# Editing a minibinder against a NifU domain protein

The target is the NIF system FeS cluster assembly NifU N-terminal domain-containing protein from a Gammaproteobacteria bacterium.

Target sequence: MEKLLRQYFNDDRFVYIASDHADLQYHTGMANESNGDFFQLYLRLKKDRIVDAKYNVSGCPFMIAIASLYVETIQDKTLLQAAEIQDFNIEKTLELPINKKDRLFLLEDALKNCIKHINRG

Starting binder: RRRPRYLDRVEARFLRRLARAGGDFERAMAGKEELVRELARETGKPEEDIRQALDWIIDEAREEIAAAQ

The two are predicted to dock like this:
């Protein structure tokens, strides 16, 4: 049951590491709460397709699992597909506790900010 | 390796305890709740978040070692 939450919490494949990734052109978007918790997304595009997606998170372990699964899921998707976060059923896949479901709204805000940065170029 | 700094601290403390215990997980985690309180104080994160992170780090480490054998 909790194995997928633990699996994605421990999955560091898609964590953004500045020393490794700084010479690549990522578009970034961040959303924070007043307590300092945040999602930050890093997207690299080829045309309309996400060829690389990374994240950073500060927050509870559930936020890390959410970001890890989402970023894995949107590899090779279009921006339009990635924007429909509810289509990926993250809540059901991870069996998120009721009090953690609102973390998905913060992730959506980070994506919207990333899309804004993409559109500015 | 992990981006949130408090998780690096949680993991480092677990690994140090495991090394001191000669790889014995039960001995390494004697006094786990005191460790949770200390880490929560040091990081400013809720004890619930520290405990959840620690439990998932421990369980993953157990499985990694078991799979390597």
């Amino acid at each position: 049951m909790e194995k997928l939450l633990r699996q994605y919490f421990n999955d560091d494949r898609f964590v953004y590491i500045a020393s490794d990734h700084a010479d690549l052109q990522y578009h970034t978007g961040m959303a924070n709460e007043s307590n300092g918790d945040f999602f930050q997304l890093y997207l690299r595009l080829k045309k309309d397709r996400i060829v690389d997606a990374k994240y950073n998170v500060s927050g509870c372990p559930f936020m890390i699992a959410i970001a890890s699964l989402y970023v894995e899921t949107i590899q090779d998707k279009t921006l339009l597909q990635a924007a429909e976060i509810q289509d990926f059923n993250i809540e059901k896949t991870l069996e998120l506790p009721i009090n953690k479901k609102d973390r998905l709204f913060l992730l959506e805000d980070a994506l919207k900010n990333c899309i804004k940065h993409i559109n500015r170029g | 390796r992990r981006r949130p700094r408090y998780l690096d601290r949680v993991e480092a403390r677990f690994l140090r305890r495991l090394a001191r215990a000669g790889g014995d997980f039960e001995r390494a985690m004697a006094g786990k709740e005191e460790l949770v309180r200390e880490l929560a104080r040091e990081t400013g994160k809720p004890e619930e978040d520290i405990r959840q992170a620690l439990d998932w780090i421990i369980d993953e480490a157990r499985e990694e070692i078991a799979a390597a054998q």

Structures and outcomes here are computed, not measured: each effect reflects how a predicted interface scores.

## Helix 4 and the loop before it

Q: Binder loop residue K45 grazes target D37 and S58, while D49 in helix 4 rests against target C60 and P61. What does K45I+D49T do?

A: The mutant is a poorer predicted binder than the starting design, which remains the template for further edits. It has no reliable pose, and the effects of the two edits cannot be separated.

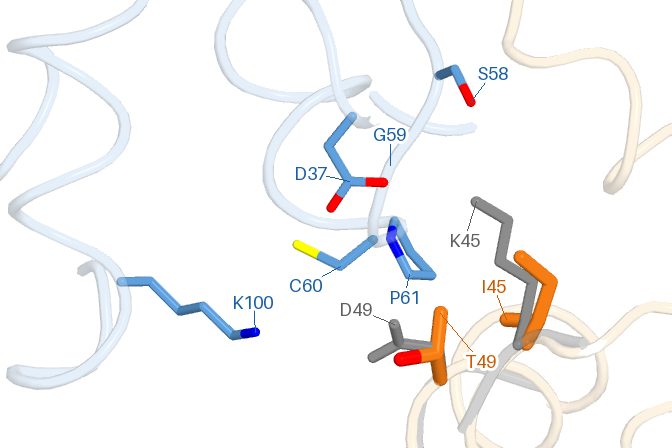
K45I+D49T laid onto the template's pose near target D37, S58, C60 and P61, with old side chains gray, new ones orange and target residues blue. Dashes in these pictures mark polar contacts in a single prediction; the text goes by what most predictions agree on, which may be fewer bonds.

Q: In helix 4, binder W56 contacts target L5, R6, F9, P61 and F62, with a backbone hydrogen bond to N10. Binder E60 forms a salt bridge with target R6 and touches N10. How does W56F+E60I fare?

A: Predicted binding is improved, and this becomes the template. F56 lies against target M1, L5, F9, P61 and F62, and I60 against target R6 and F9. Two nonpolar side chains plausibly suit this largely hydrophobic patch, though neither edit can take the credit alone.

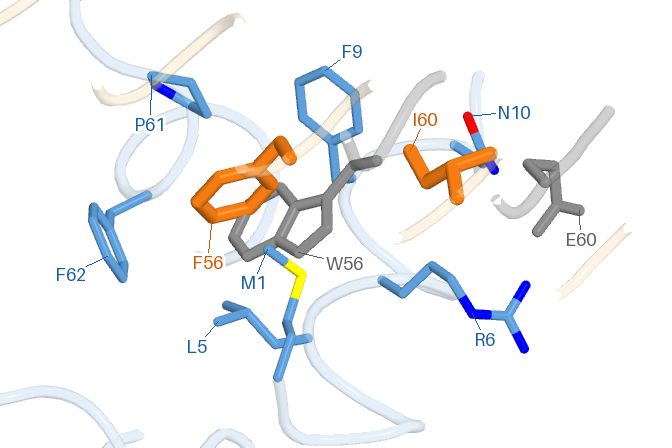
W56F+E60I with target M1, L5, R6, F9, P61 and F62.

Q: What if F56Y adds a hydroxyl to the ring lying among target M1, L5, F9, P61 and F62?

A: The mutant scores far below the template and cannot be placed with confidence. The hydroxyl may crowd the patch or be buried without a hydrogen-bond partner.

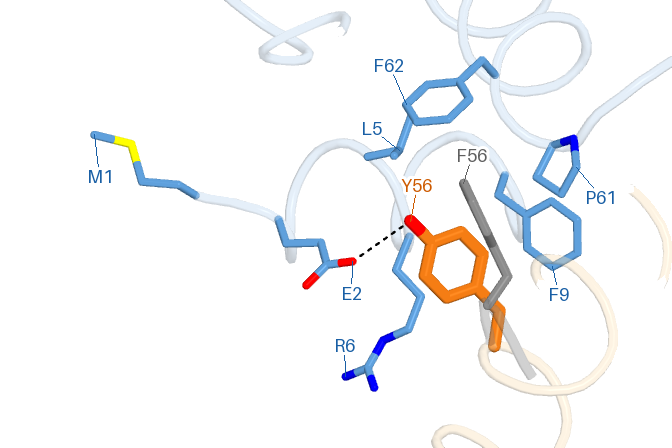
F56Y among target M1, L5, F9, P61 and F62.

Q: Binder I60 leans on target R6 and F9. What comes of I60Q?

A: The edit is predicted to diminish binding, and the pose is uncertain. A polar amide probably covers the ring of target F9 less well than isoleucine does.

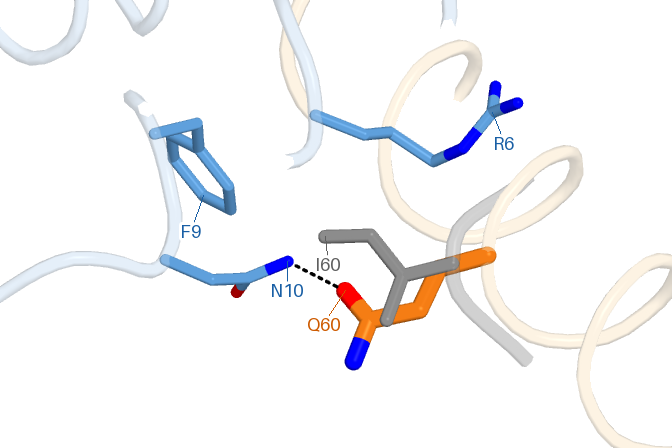
I60Q beside target R6, F9 and N10.

## Helix 2, away from the contact face

Q: Binder M29 has no steady contact with the target. Does M29E matter?

A: The mutant is a better predicted binder and takes over as the template. E29 makes no steady contact either, so the interface does not explain the gain.

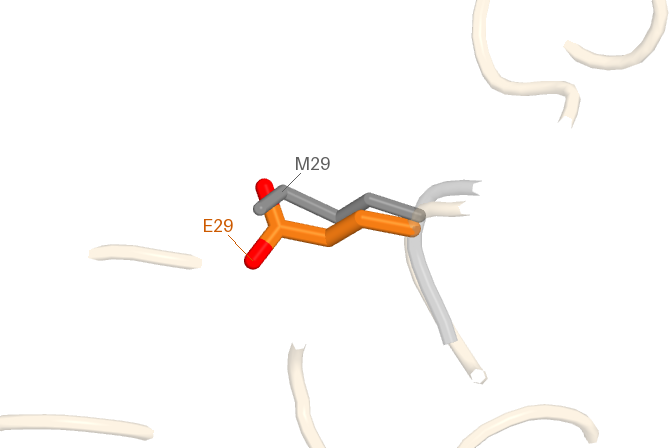
M29E, with no target residue close enough to be drawn.

## Around target S58 and P61

Q: Binder K45 only brushes target S58 from its loop. What is the effect of K45L?

A: Predicted binding is greatly reduced, and the template keeps its lysine. No dependable pose emerges, and so faint an original contact does not account for the drop.

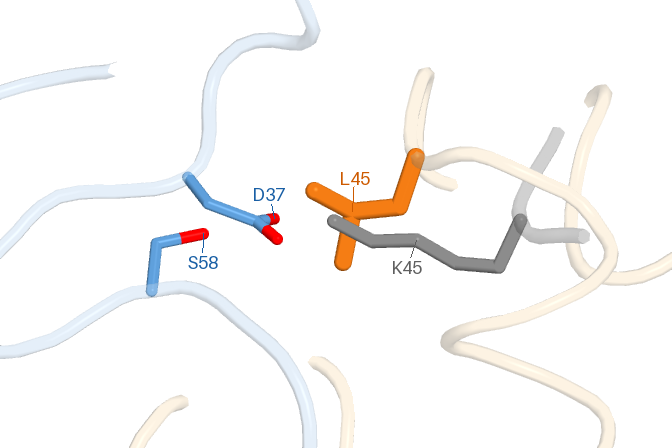
K45L near target D37 and S58.

Q: In helix 4, binder A53 just reaches target P61, and F56 sits among target M1, L5, F9, P61 and F62. What about A53I+F56Y?

A: The pair is far inferior by the score, with no trustworthy placement. F56Y alone does similar harm on the previous template, so the cost, if any, of enlarging A53 is unknown.

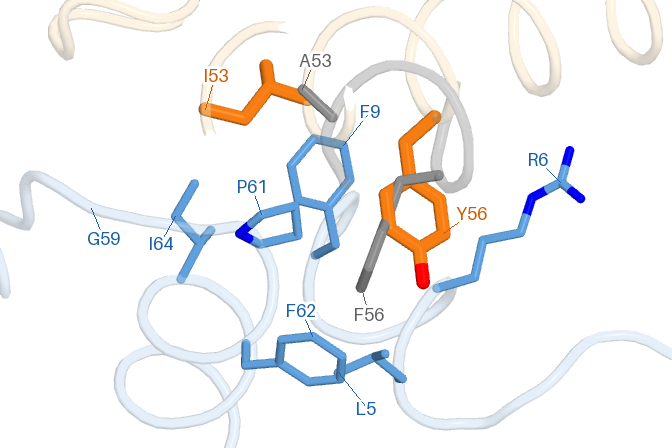
A53I+F56Y with target L5, F9, P61 and F62.

## The N-terminal loop and helix 1

Q: Binder L7, in helix 1, rests on target F9. How does L7W compare?

A: It makes a much poorer predicted binder, whose pose is unresolved. The bulky indole may not fit the space that leucine occupies.

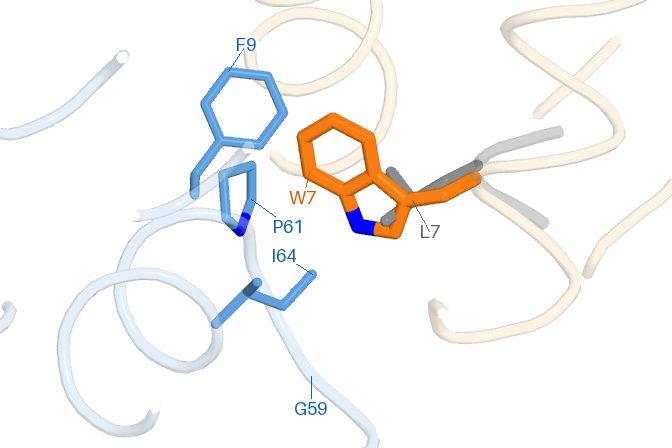
L7W near target F9, P61 and I64.

Q: Binder loop residue P4 sits against target I64. What follows from P4F?

A: The mutant scores far below the template, even though F4 reaches target V15, Y55 and V57 as well as I64. Elsewhere, binder Q52 loses its hydrogen bond to target K100. Proline's restraint on the loop may be worth more than the added contact.

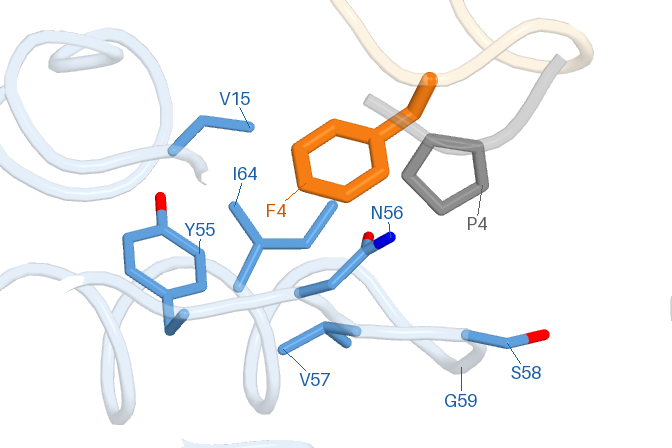
P4F with target V15, Y55, V57 and I64.

Q: In helix 1, binder Y6 hydrogen-bonds to the backbone of target G59, and binder L7 touches target F9. What does Y6F+L7K do?

A: It is predicted to diminish binding sharply, and the pose shifts. F6 meets target I64 but has no hydroxyl for the G59 bond. K7 contacts target F9 and I64, bonds to the F9 backbone and forms a salt bridge with D12. The missing hydroxyl, a charge beside nonpolar residues, or both could outweigh these gains.

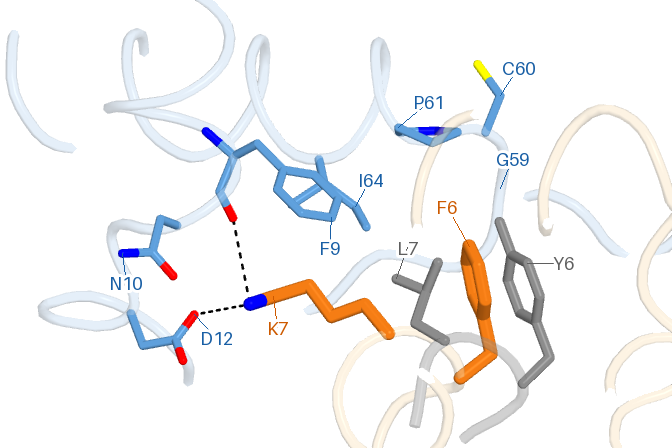
Y6F+L7K with target F9, D12, G59 and I64.

Q: In the loop, binder R2 lies against target D12 and I17, holding D12 by a salt bridge and a hydrogen bond to its backbone. Binder R3 skims target F9 and I64. How does R2M+R3I fare?

A: Predicted binding is strongly reduced, and no clear pose is found. Removing two positive charges near acidic target D12 is a plausible cause, although neither edit is tested alone.

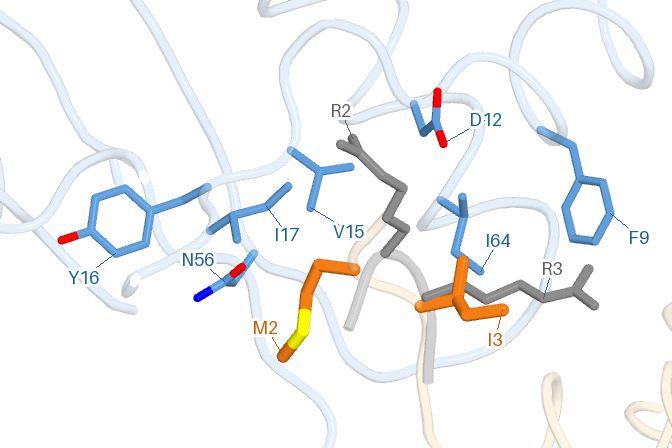
R2M+R3I near target F9, D12, I17 and I64.

## The flanks of the hydrophobic patch

Q: Binder Q52, in helix 4, touches target P61 and F62 and hydrogen-bonds to K100. What happens with Q52L?

A: The mutant is inferior by the score. L52 still touches target P61 and F62 but cannot bond to K100, which suggests that the amide is useful here.

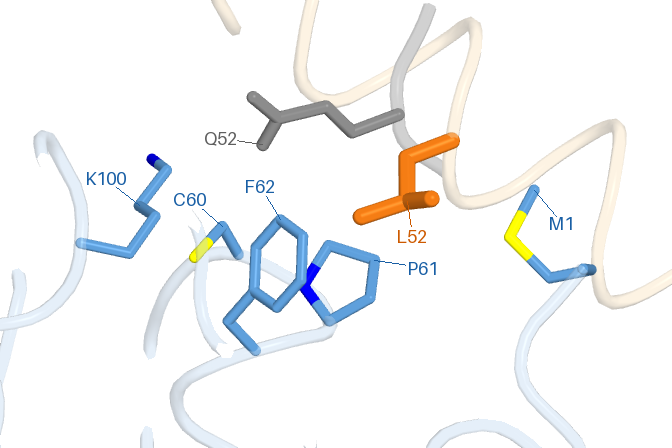
Q52L beside target P61, F62 and K100.

Q: Binder D8, in helix 1, has no steady target contact, and loop residue K45 lightly touches target S58. What does D8E+K45L bring?

A: The pair is predicted to boost binding greatly, and the mutant becomes the template. L45 settles against target G36 and S58, while E8 has no steady partner. Binder R1 gains a hydrogen bond to target N10, and binder R2 a backbone one to target D12. K45L alone scores far below the same template, so D8E makes the difference when leucine is present. The contacts do not show how, and the effect of D8E alone is unknown.

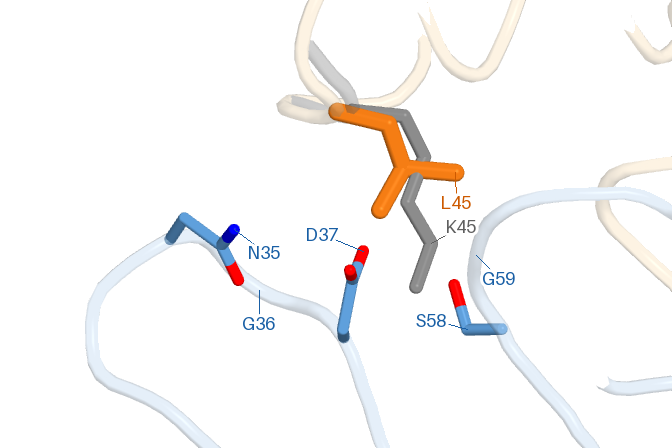
K45L near target G36 and S58, with the old binder laid onto the new pose.

Q: Binder L45 now rests on target G36 and S58, and E63 in helix 4 forms a salt bridge with target R6. What is the result of L45K+E63D?

A: This is a far poorer predicted binder. K45 has no steady contact, and D63 touches target M1 and R6 without the salt bridge. Aspartate may be too short to pair well, but the lost leucine contact could matter as much.

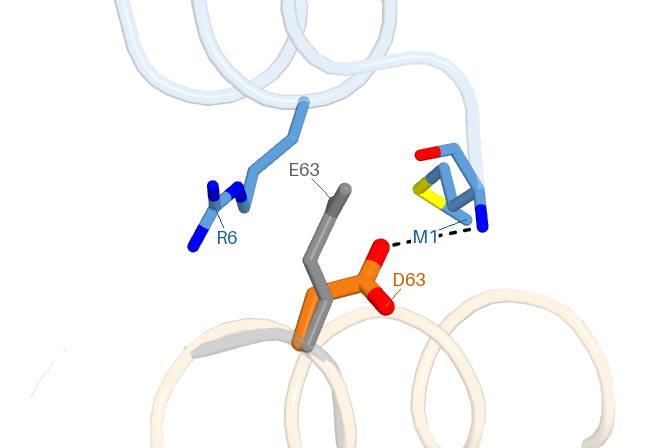
E63D near target M1 and R6, with the old binder laid onto the new pose.

Q: Along helix 4, binder Q52 touches target P61 and bonds to K100, while binder I60 covers target R6, F9 and N10. How does Q52L+I60Q compare?

A: It scores far below the template. L52 contacts target P61 and F62 without the K100 bond, and Q60 retains only target N10. Each edit also scores below an earlier template on its own, so both probably contribute.

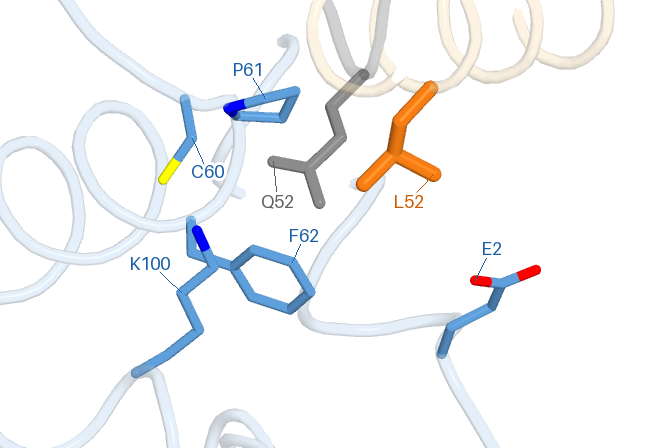
Q52L with target P61, F62 and K100.

## The aromatic contacts and their neighbours

Q: Binder Y6 lies along target V57, S58 and I64 and bonds to the G59 backbone. Binder F56 contacts target M1, L5, F9, P61 and F62. What does Y6M+F56M do?

A: Predicted binding is reduced. M6 keeps only target S58, and M56 touches target L5, R6 and F9 but loses M1, P61 and F62. Flexible methionines seem to cover these surfaces less fully than rings, though each edit's share is unclear.

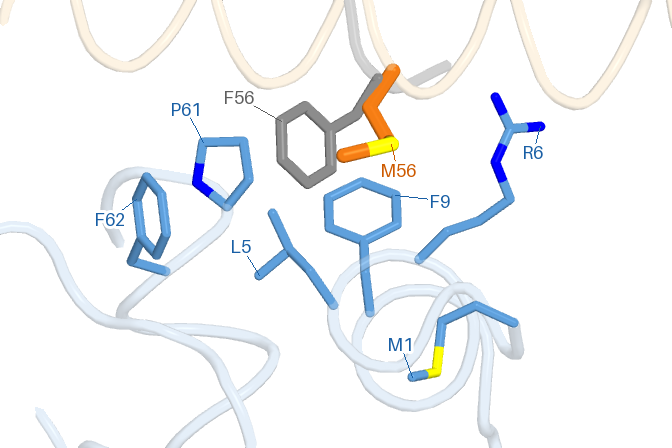
F56M among target M1, L5, R6, F9, P61 and F62.

Q: Binder A53 is in faint contact with target P61, and F56 occupies the patch around target L5, F9 and F62. What about A53D+F56R?

A: The mutant is far inferior by the score and lacks a convincing pose. Both edits put charges on the face of helix 4 that meets nonpolar target residues, where shedding water is likely to be costly.

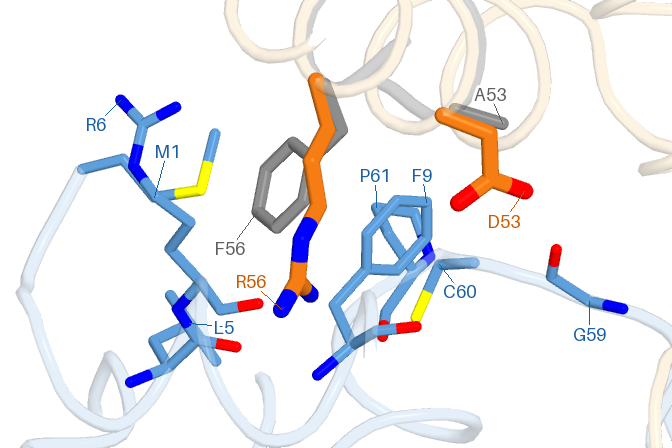
A53D+F56R laid onto the template's pose near target L5, F9 and P61.

Q: Binder F56 sits in that same patch, and its helix neighbour I57 leans on target F9. How does F56W+I57R fare?

A: Predicted binding is greatly reduced. W56 contacts target L5, R6, F9, P61 and F62, while R57 only grazes target F9 and N10. Binder Y6 also loses target V57, and binder L45 loses target G36. The larger ring, the loss of nonpolar contact at position 57, or both may be responsible.

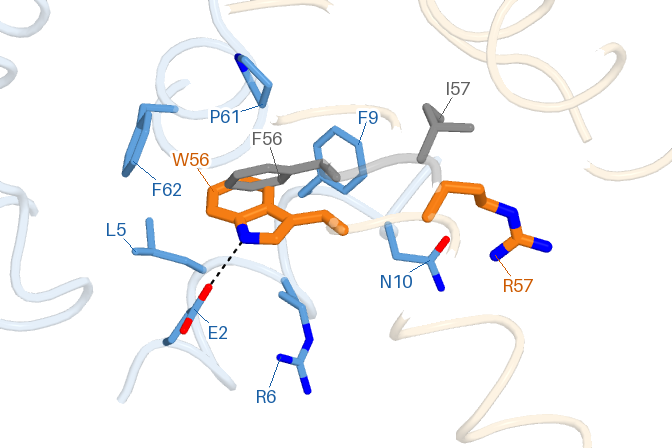
F56W+I57R with target L5, R6, F9, N10, P61 and F62.

## The whole interface

The best design carries D8E+M29E+K45L+W56F+E60I. It scores far above the starting binder, and its interface is predicted with confidence.

Final binder: RRRPRYLERVEARFLRRLARAGGDFERAEAGKEELVRELARETGLPEEDIRQALDFIIDIAREEIAAAQ

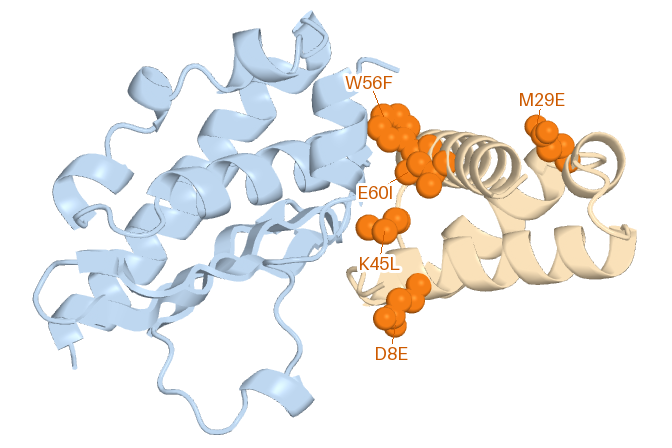
The final complex, with the target pale blue, the binder pale orange and side chains that differ from the start as orange spheres.

The predictions favor a nonpolar centre on the binder: phenylalanine at 56 against target M1, L5, F9, P61 and F62, with binder L7, I57 and I60 gathered around target F9. At its edges they favor polar groups that reach a partner: binder Y6 to the backbone of target G59, Q52 to target K100, and E63 to target R6. The preferred N-terminal loop keeps P4 and offers arginines to target N10, D12 and D20. Several of these preferences rest on paired edits and are therefore less certain.

Leucine at binder position 45, against target G36 and S58, is favored only alongside E8. Binder E29 also helps the score, although neither glutamate steadily touches the target.

The predictions disfavor tyrosine at binder position 56, glutamine at 60, leucine at 52 and large rings at 4 or 7. Every mutant that brings a charge to 7, 53, 56 or 57 also scores far below its template, so the face that meets target F9 and P61 is expected to do best when it stays nonpolar.